Stepwise mutation of a nanobody against a Burkholderiales ester cyclase

Target, an ester cyclase from Burkholderiales: MWHTFEQVLRPALSGLRVELHEQLCDGDKVTTRKTIHGVHTGTLAGIAATGRKVAIDAIDIVRVRDGRYVEHWGLNTLQATLAGLRT

Starting nanobody binder, numbered sequentially along the chain: EVQLVESGGGVVQPGGSLRLSCVASRINFRLADMAWYRQTPGNQRDWLATIFSNGKPVYADSVKGRFTVSRDNAKNTVYLQMNSLRPEDTALYYCRDNELDYWGQGTLVTVSS

The two are predicted to dock like this:
Amino acid sequence: MWHTFEQVLRPALSGLRVELHEQLCDGDKVTTRKTIHGVHTGTLAGIAATGRKVAIDAIDIVRVRDGRYVEHWGLNTLQATLAGLRT
Amino acid sequence: EVQLVESGGGVVQPGGSLRLSCVASRINFRLADMAWYRQTPGNQRDWLATIFSNGKPVYADSVKGRFTVSRDNAKNTVYLQMNSLRPEDTALYYCRDNELDYWGQGTLVTVSS
Repeated sequence: MWHTFEQVLRPALSGLRVELHEQLCDGDKVTTRKTIHGVHTGTLAGIAATGRKVAIDAIDIVRVRDGRYVEHWGLNTLQATLAGLRT
Repeated sequence: EVQLVESGGGVVQPGGSLRLSCVASRINFRLADMAWYRQTPGNQRDWLATIFSNGKPVYADSVKGRFTVSRDNAKNTVYLQMNSLRPEDTALYYCRDNELDYWGQGTLVTVSS
């Protein structure tokens, strides 16, 4: 999700805001539950800008080592959001 | 009941200019992100521009550099300045609050030689 955020979302969404719901730590792993909000103002996965609001829910687990993220796993609602934009 | 009233449309020659206005009522306009769309017969509405509540505009590529969106919060009004108009800009133009599922009557712009 982090890589997708910078490469896919940021160029296509305006007024980006991340709403942090919770963050949980277990050892060197951090779990974050968040919603990414924005307005669809650029091409997103081949979909021309619609001006519609989007809200993408995400759960991300990262492992932190020496102050860096060294492992990432995530689940999000991006595909459902894309399907809604096509309609 | 929310009302969005578009005006300023008309007939203009290619290369001309028009300024559209949209007066909003019964919404919290200062907090609203406002947008302009247009529609030709048989097609879906195309997004043109959004002006966020903080005054920052964003434009569709098809109108960037020719259209300017602006807002006057004291008058609950959003504007669309359209310059260098082309025949393909002929359409029914609508303003919209991004939070509401509401479409007004629109204002017709006709660009013809």

All structures and outcomes were computed predictions, and nothing was measured in the laboratory.

In step 1, the binder was given L31K and D33Y in CDR1 and V58F in CDR2, and was predicted to bind worse than the starting design, which remained the baseline. Binder V58 had rested against target T41, whereas L31 and D33 had made no steady contact. The variant could not be placed reliably on the target, leaving the loss unexplained.

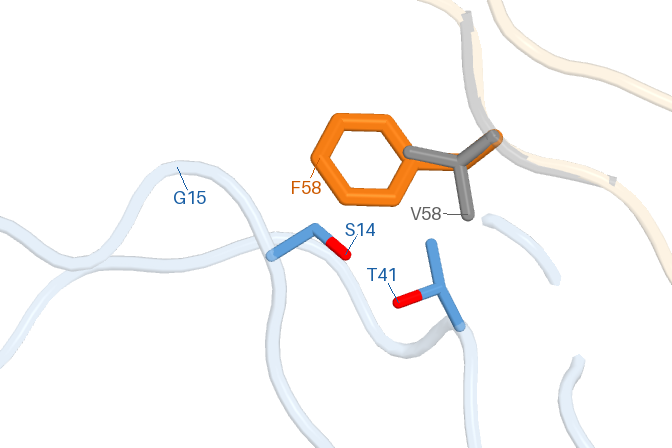
Overlay of V58F near target S14, G15 and T41, with the old side chain gray, the new orange and target residues blue. The close-ups each come from a single predicted structure, whose polar contacts are dashed; only those that persist from model to model count as bonds in the text.

Step 2 evaluated F52P and V58R in CDR2 with E99D in CDR3, and the prediction was strongly unfavorable. Binder F52 had covered target S14, G15 and V39, and binder E99 had formed a salt bridge with target K53. No dependable complex emerged, but losing the aromatic ring and shortening the acid may have weakened both interactions.

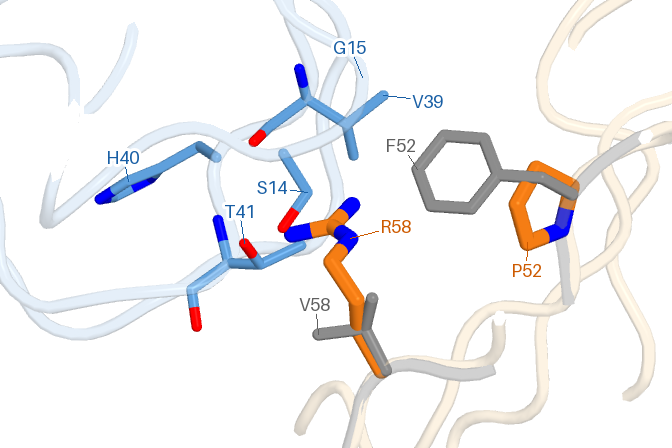
Overlay of F52P and V58R near target S14, G15, V39 and T41.

In step 3, the binder bearing F52L, V58T and E99D was predicted to underperform the baseline by a wide margin. Its placement was uncertain. Leucine kept position 52 hydrophobic but offered less surface, while threonine introduced a hydroxyl where valine had met target T41.

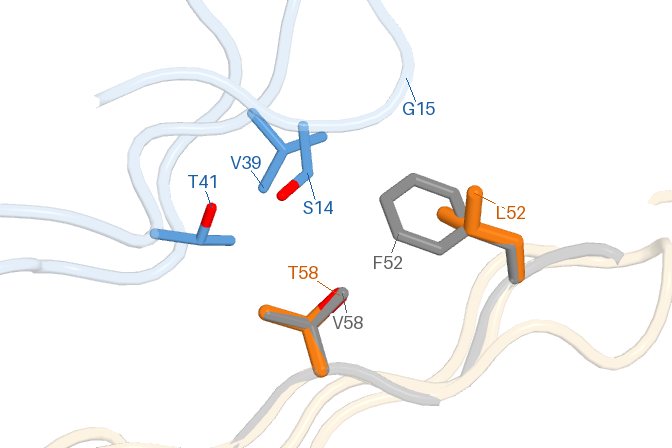
Overlay of F52L and V58T near target S14, G15, V39 and T41.

The F52S, V58T variant of step 4 lost much of its predicted affinity. It had no clear binding mode despite retaining binder E99, which suggested that small polar side chains were poor cover for the patch around target G15 and V39.

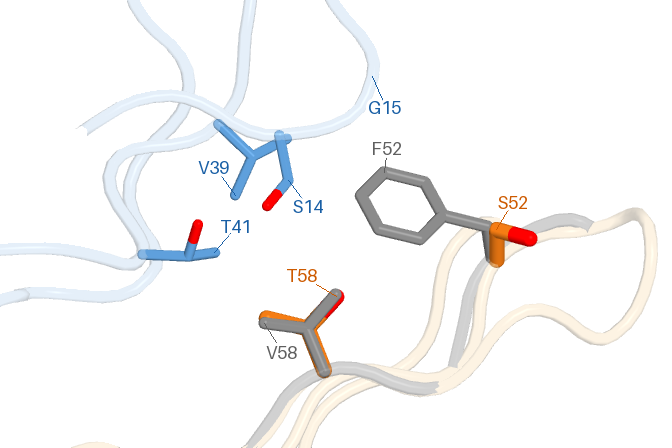
Overlay of F52S and V58T near target S14, G15, V39 and T41.

For N98D in CDR3, step 5, the computed effect was unfavorable. Binder N98 had lain against target K53. Although aspartate could in principle pair with that lysine, no reliable arrangement was found, so a nearby opposite charge was apparently not enough.

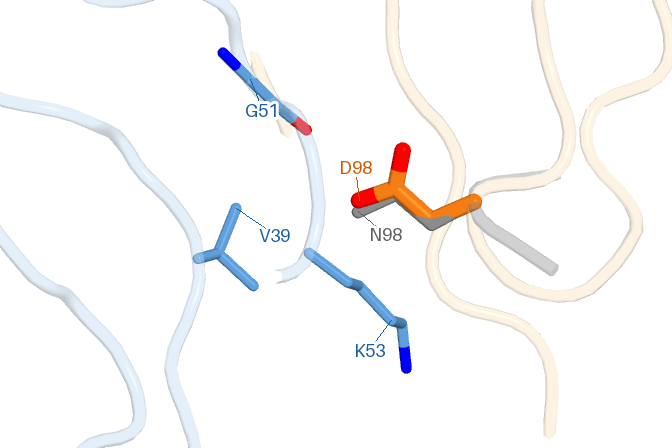
N98D near target V39, G51 and K53.

Given R30G and D33L in CDR1 together with E99L, the step 6 variant was expected to fall far short of the baseline. Of these binder residues, only E99 had steadily engaged the target, at K53. The new contacts were unresolved, but removing both acids may have left that lysine without a partner.

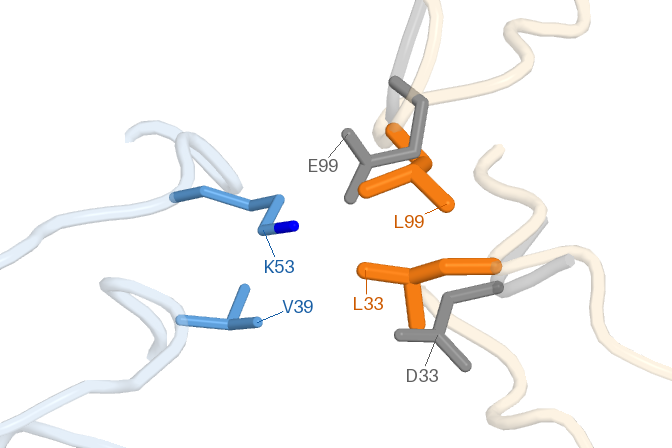
Overlay of E99L and D33L near target V39 and K53.

With F52L, V58F and N98K in step 7, the binder was predicted to bind worse. The mutations moved the aromatic ring from position 52 to 58 and put a positive charge where asparagine had touched target K53. Repulsion was plausible, although the complex was too uncertain to show it.

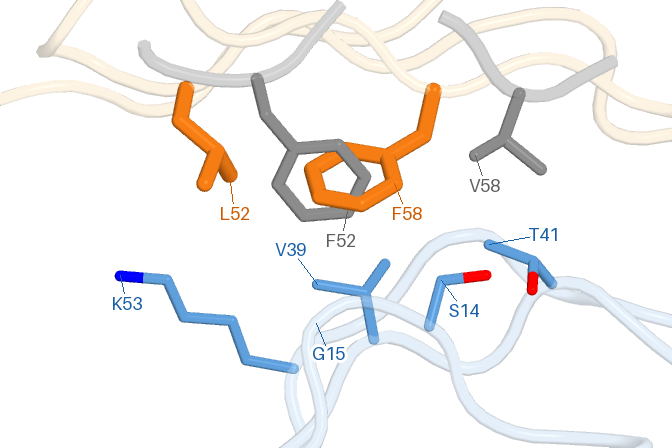
V58F and F52L near target S14, G15, V39, T41 and K53.

Step 8 evaluated F52L and V58F with L100N in CDR3, and the prediction was favorable. Binder F58 spanned target S14, G15, V39 and T41, where valine had reached only T41, and binder L52 retained only target V39. Binder D33 took over the salt bridge to target K53 as binder N98 and E99 lost contact, and binder T50 gained a hydrogen bond to the target G51 backbone. Position 100 made no steady contact before or after. The relocated ring seemed to suit the patch, yet step 7 had shared it, so the CDR3 residues apparently mattered too. All three mutations entered the baseline.

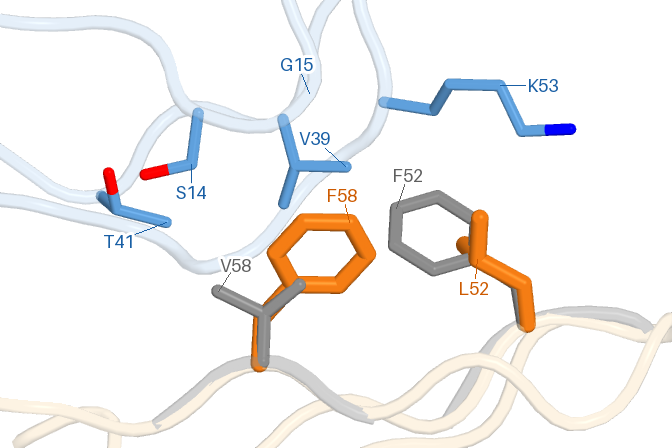
Overlay of V58F and F52L near target S14, G15, V39, T41 and K53.

In step 9, the binder bearing T50S and F58N in CDR2 greatly underperformed the new baseline in the predictions. No convincing complex was obtained. Serine kept a hydroxyl that might still reach target G51, whereas asparagine probably could not replace the broad face of phenylalanine, though neither was tested alone.

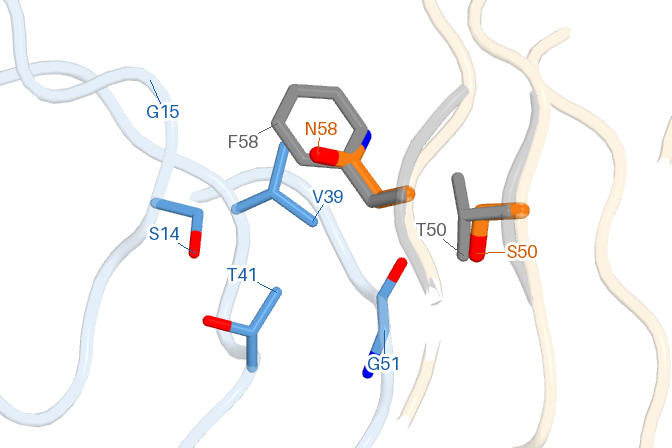
Overlay of F58N and T50S near target S14, G15, V39, T41 and G51.

The D33Y variant of step 10 suffered a large loss of predicted affinity. Tyrosine still leaned on target K53 but could not form the aspartate's salt bridge. In this background, packing seemed a poor exchange for charge pairing.

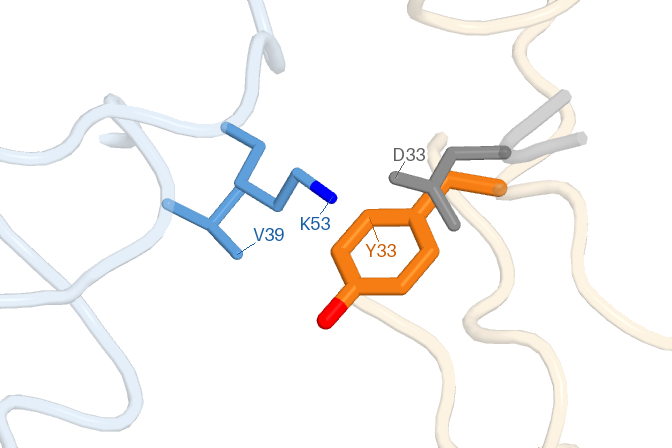
D33Y near target V39 and K53.

For L52E with F58D, step 11, the computed effect was strongly unfavorable. Both original side chains had contacted target V39. The variant's position was unresolved, but burying carboxylates against this uncharged patch would probably cost them their hydration with little in return.

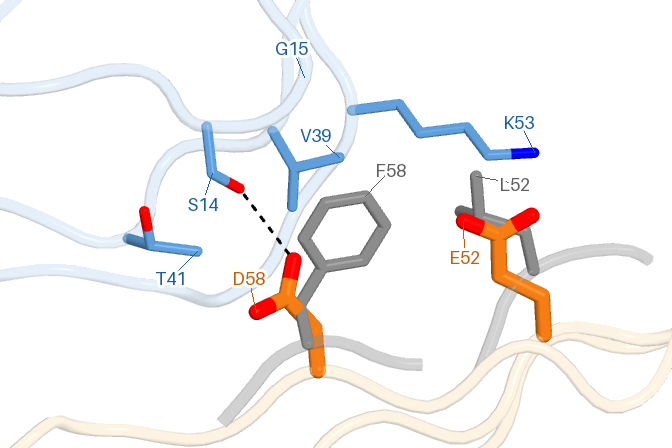
F58D and L52E near target S14, G15, V39, T41 and K53.

Given D33L, the step 12 variant was expected to bind far less well than the baseline. Leucine could not maintain the salt bridge to target K53, and no trustworthy placement remained, again suggesting that this baseline relied on the charge pair.

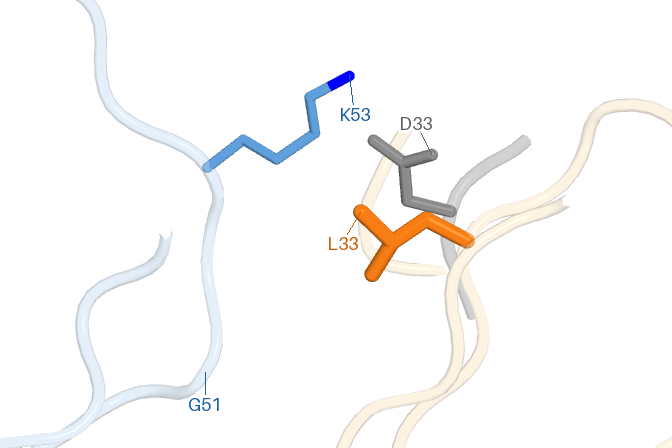
D33L near target G51 and K53.

When given D101G in CDR3 at step 13, the binder was predicted to bind better. Neither residue touched the target steadily, so direct contacts did not explain the gain. Removing a charge or freeing the backbone may have let the loop settle differently. The mutation was carried into the baseline.

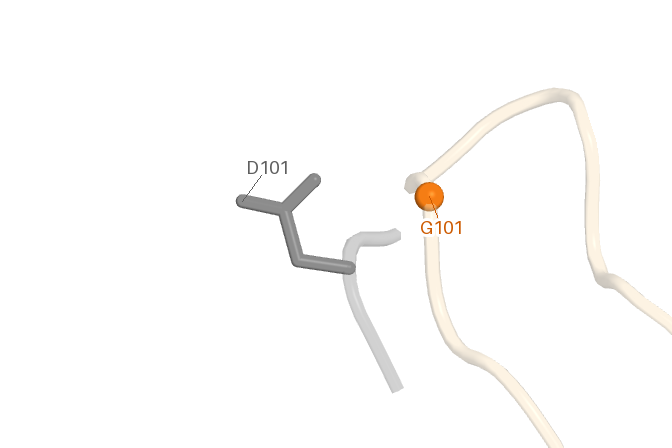
Overlay of D101G, with no target residue close enough to draw.

Step 14 evaluated binder T50R, and the prediction was strongly unfavorable. Threonine had hydrogen bonded to the backbone of target G51. The arginine's contacts could not be assigned, but it may have been too long for this site or repelled by target R52 and K53.

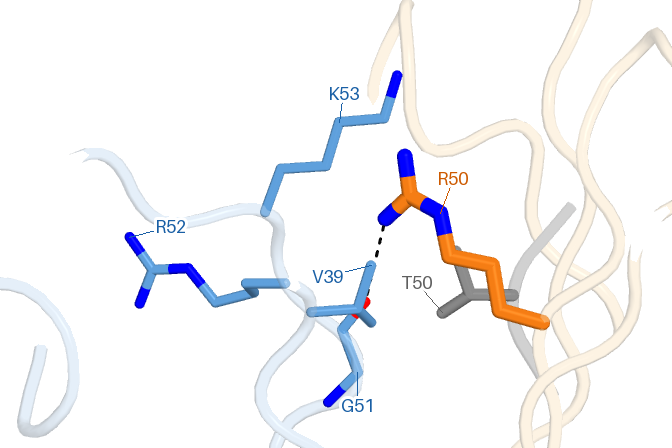
Binder T50R near target V39, G51, R52 and K53.

In step 15, the binder bearing F58T was predicted to perform far below the baseline. Threonine only grazed target V39 and T41 and no longer reached S14 or G15. This single mutation gave the clearest evidence that the patch favored a large side chain at position 58.

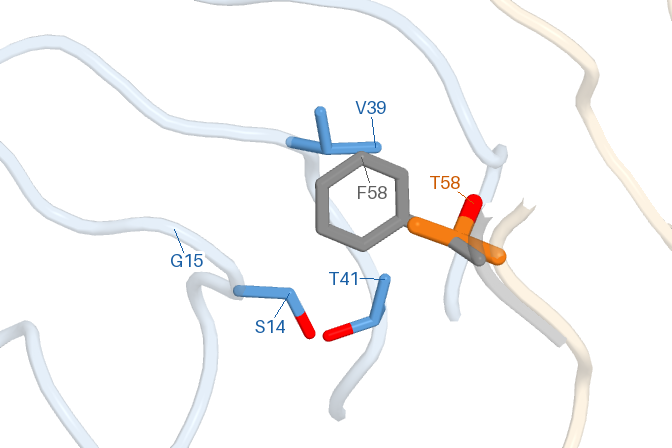
F58T near target S14, G15, V39 and T41.

The T50L, L52Y, F58Y variant of step 16 dropped sharply in predicted affinity. Its binding geometry was unclear. Leucine lacked a hydroxyl to offer target G51, and the two tyrosines added bulk and polarity that may have fitted poorly around target V39.

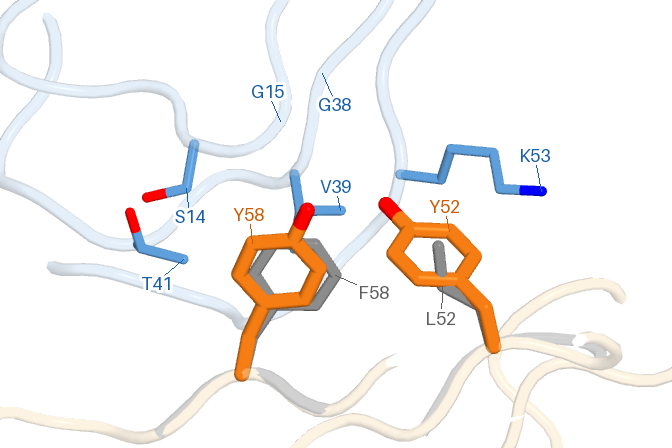
Overlay of F58Y and L52Y near target S14, G15, V39, T41 and K53.

For F58K with the CDR3 mutations R96K and N98H, step 17, the computed effect was strongly unfavorable. In the baseline, binder R96 sat near the like-charged target R52, and binder N98 now hydrogen bonded to the target G51 backbone. The variant, which could not be positioned with confidence, lost the ring, kept the positive charge at 96 and may have broken that bond.

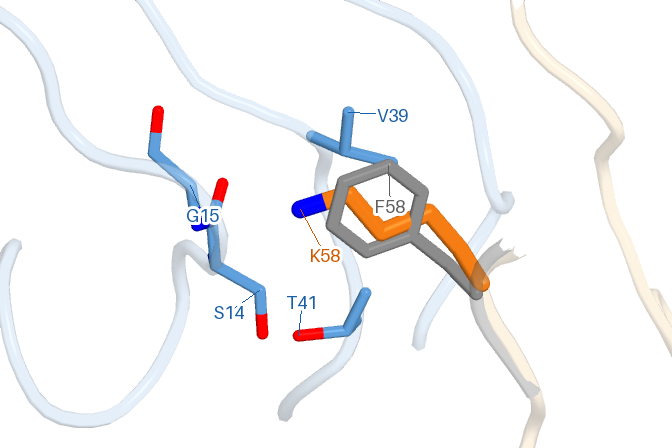
Overlay of F58K near target S14, G15, V39 and T41.

Given T50N, F58L and R96E, the step 18 variant was expected to trail the baseline by far. Glutamate might have attracted target R52, but any benefit was perhaps outweighed by reduced packing at binder position 58 and a disturbed hydrogen bond at 50. No reliable structure was available to separate these effects.

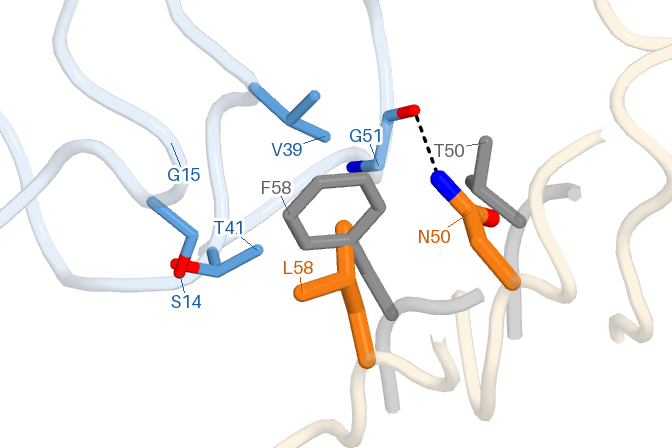
F58L and T50N near target S14, G15, V39, T41 and G51.

With L31K and D33Y in step 19, the binder was predicted to bind better, and both were kept. In place of the salt bridge, binder Y33 lay against target R52 and K53 and hydrogen bonded to the K53 backbone, while position 31 still made no steady contact. These added interactions, absent in step 10, may have repaid the lost charge pair. That earlier variant had lacked both K31 and G101, so either could have helped indirectly, although the same pair of mutations had not sufficed alongside V58F in step 1.

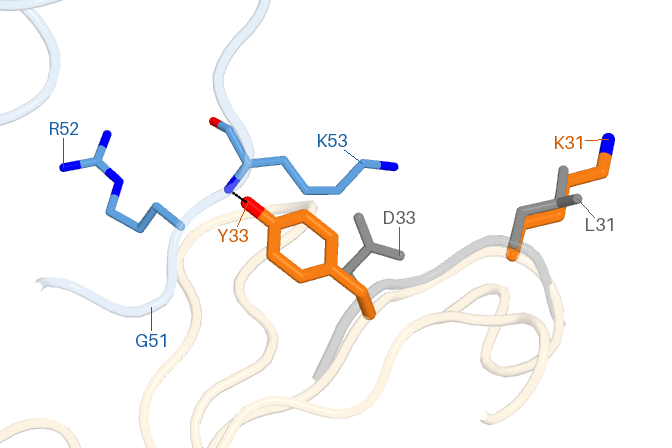
D33Y and L31K near target G51, R52 and K53.

The best design overall carried L31K, D33Y, F52L, V58F, L100N and D101G: EVQLVESGGGVVQPGGSLRLSCVASRINFRKAYMAWYRQTPGNQRDWLATILSNGKPFYADSVKGRFTVSRDNAKNTVYLQMNSLRPEDTALYYCRDNENGYWGQGTLVTVSS

It was predicted to bind far better than the starting design, with moderate confidence in the modelled interface.

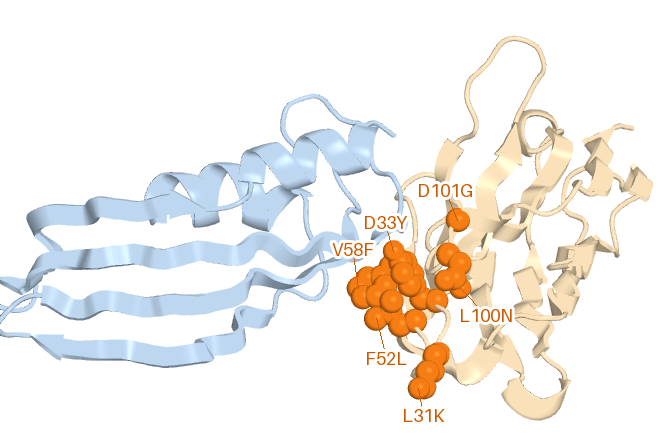
The final complex, with the target pale blue, the binder pale orange and side chains that differ from the start as orange spheres.

Overall, the predictions favored a binder that covered the uncharged patch at target S14, G15, V39 and T41 and hydrogen bonded to the target backbone between T50 and K53. Phenylalanine at binder position 58 supplied the cover, accompanied by leucine at 52, which ended up against target K53. Binder T50 and N98 offered compact polar groups to target G51. In the framework, which was never varied, Y37 bonded to the target T50 backbone and W47 lay across target T41, A49, T50 and G51. Binder position 33 favored a partner for target K53, either aspartate for its charge or, only in the final background, tyrosine for packing and a backbone bond. The predictions disfavored smaller, polar or charged replacements for binder F58, any tested replacement of binder T50 or N98, and leucine at 33, although many of these were seen only alongside other mutations.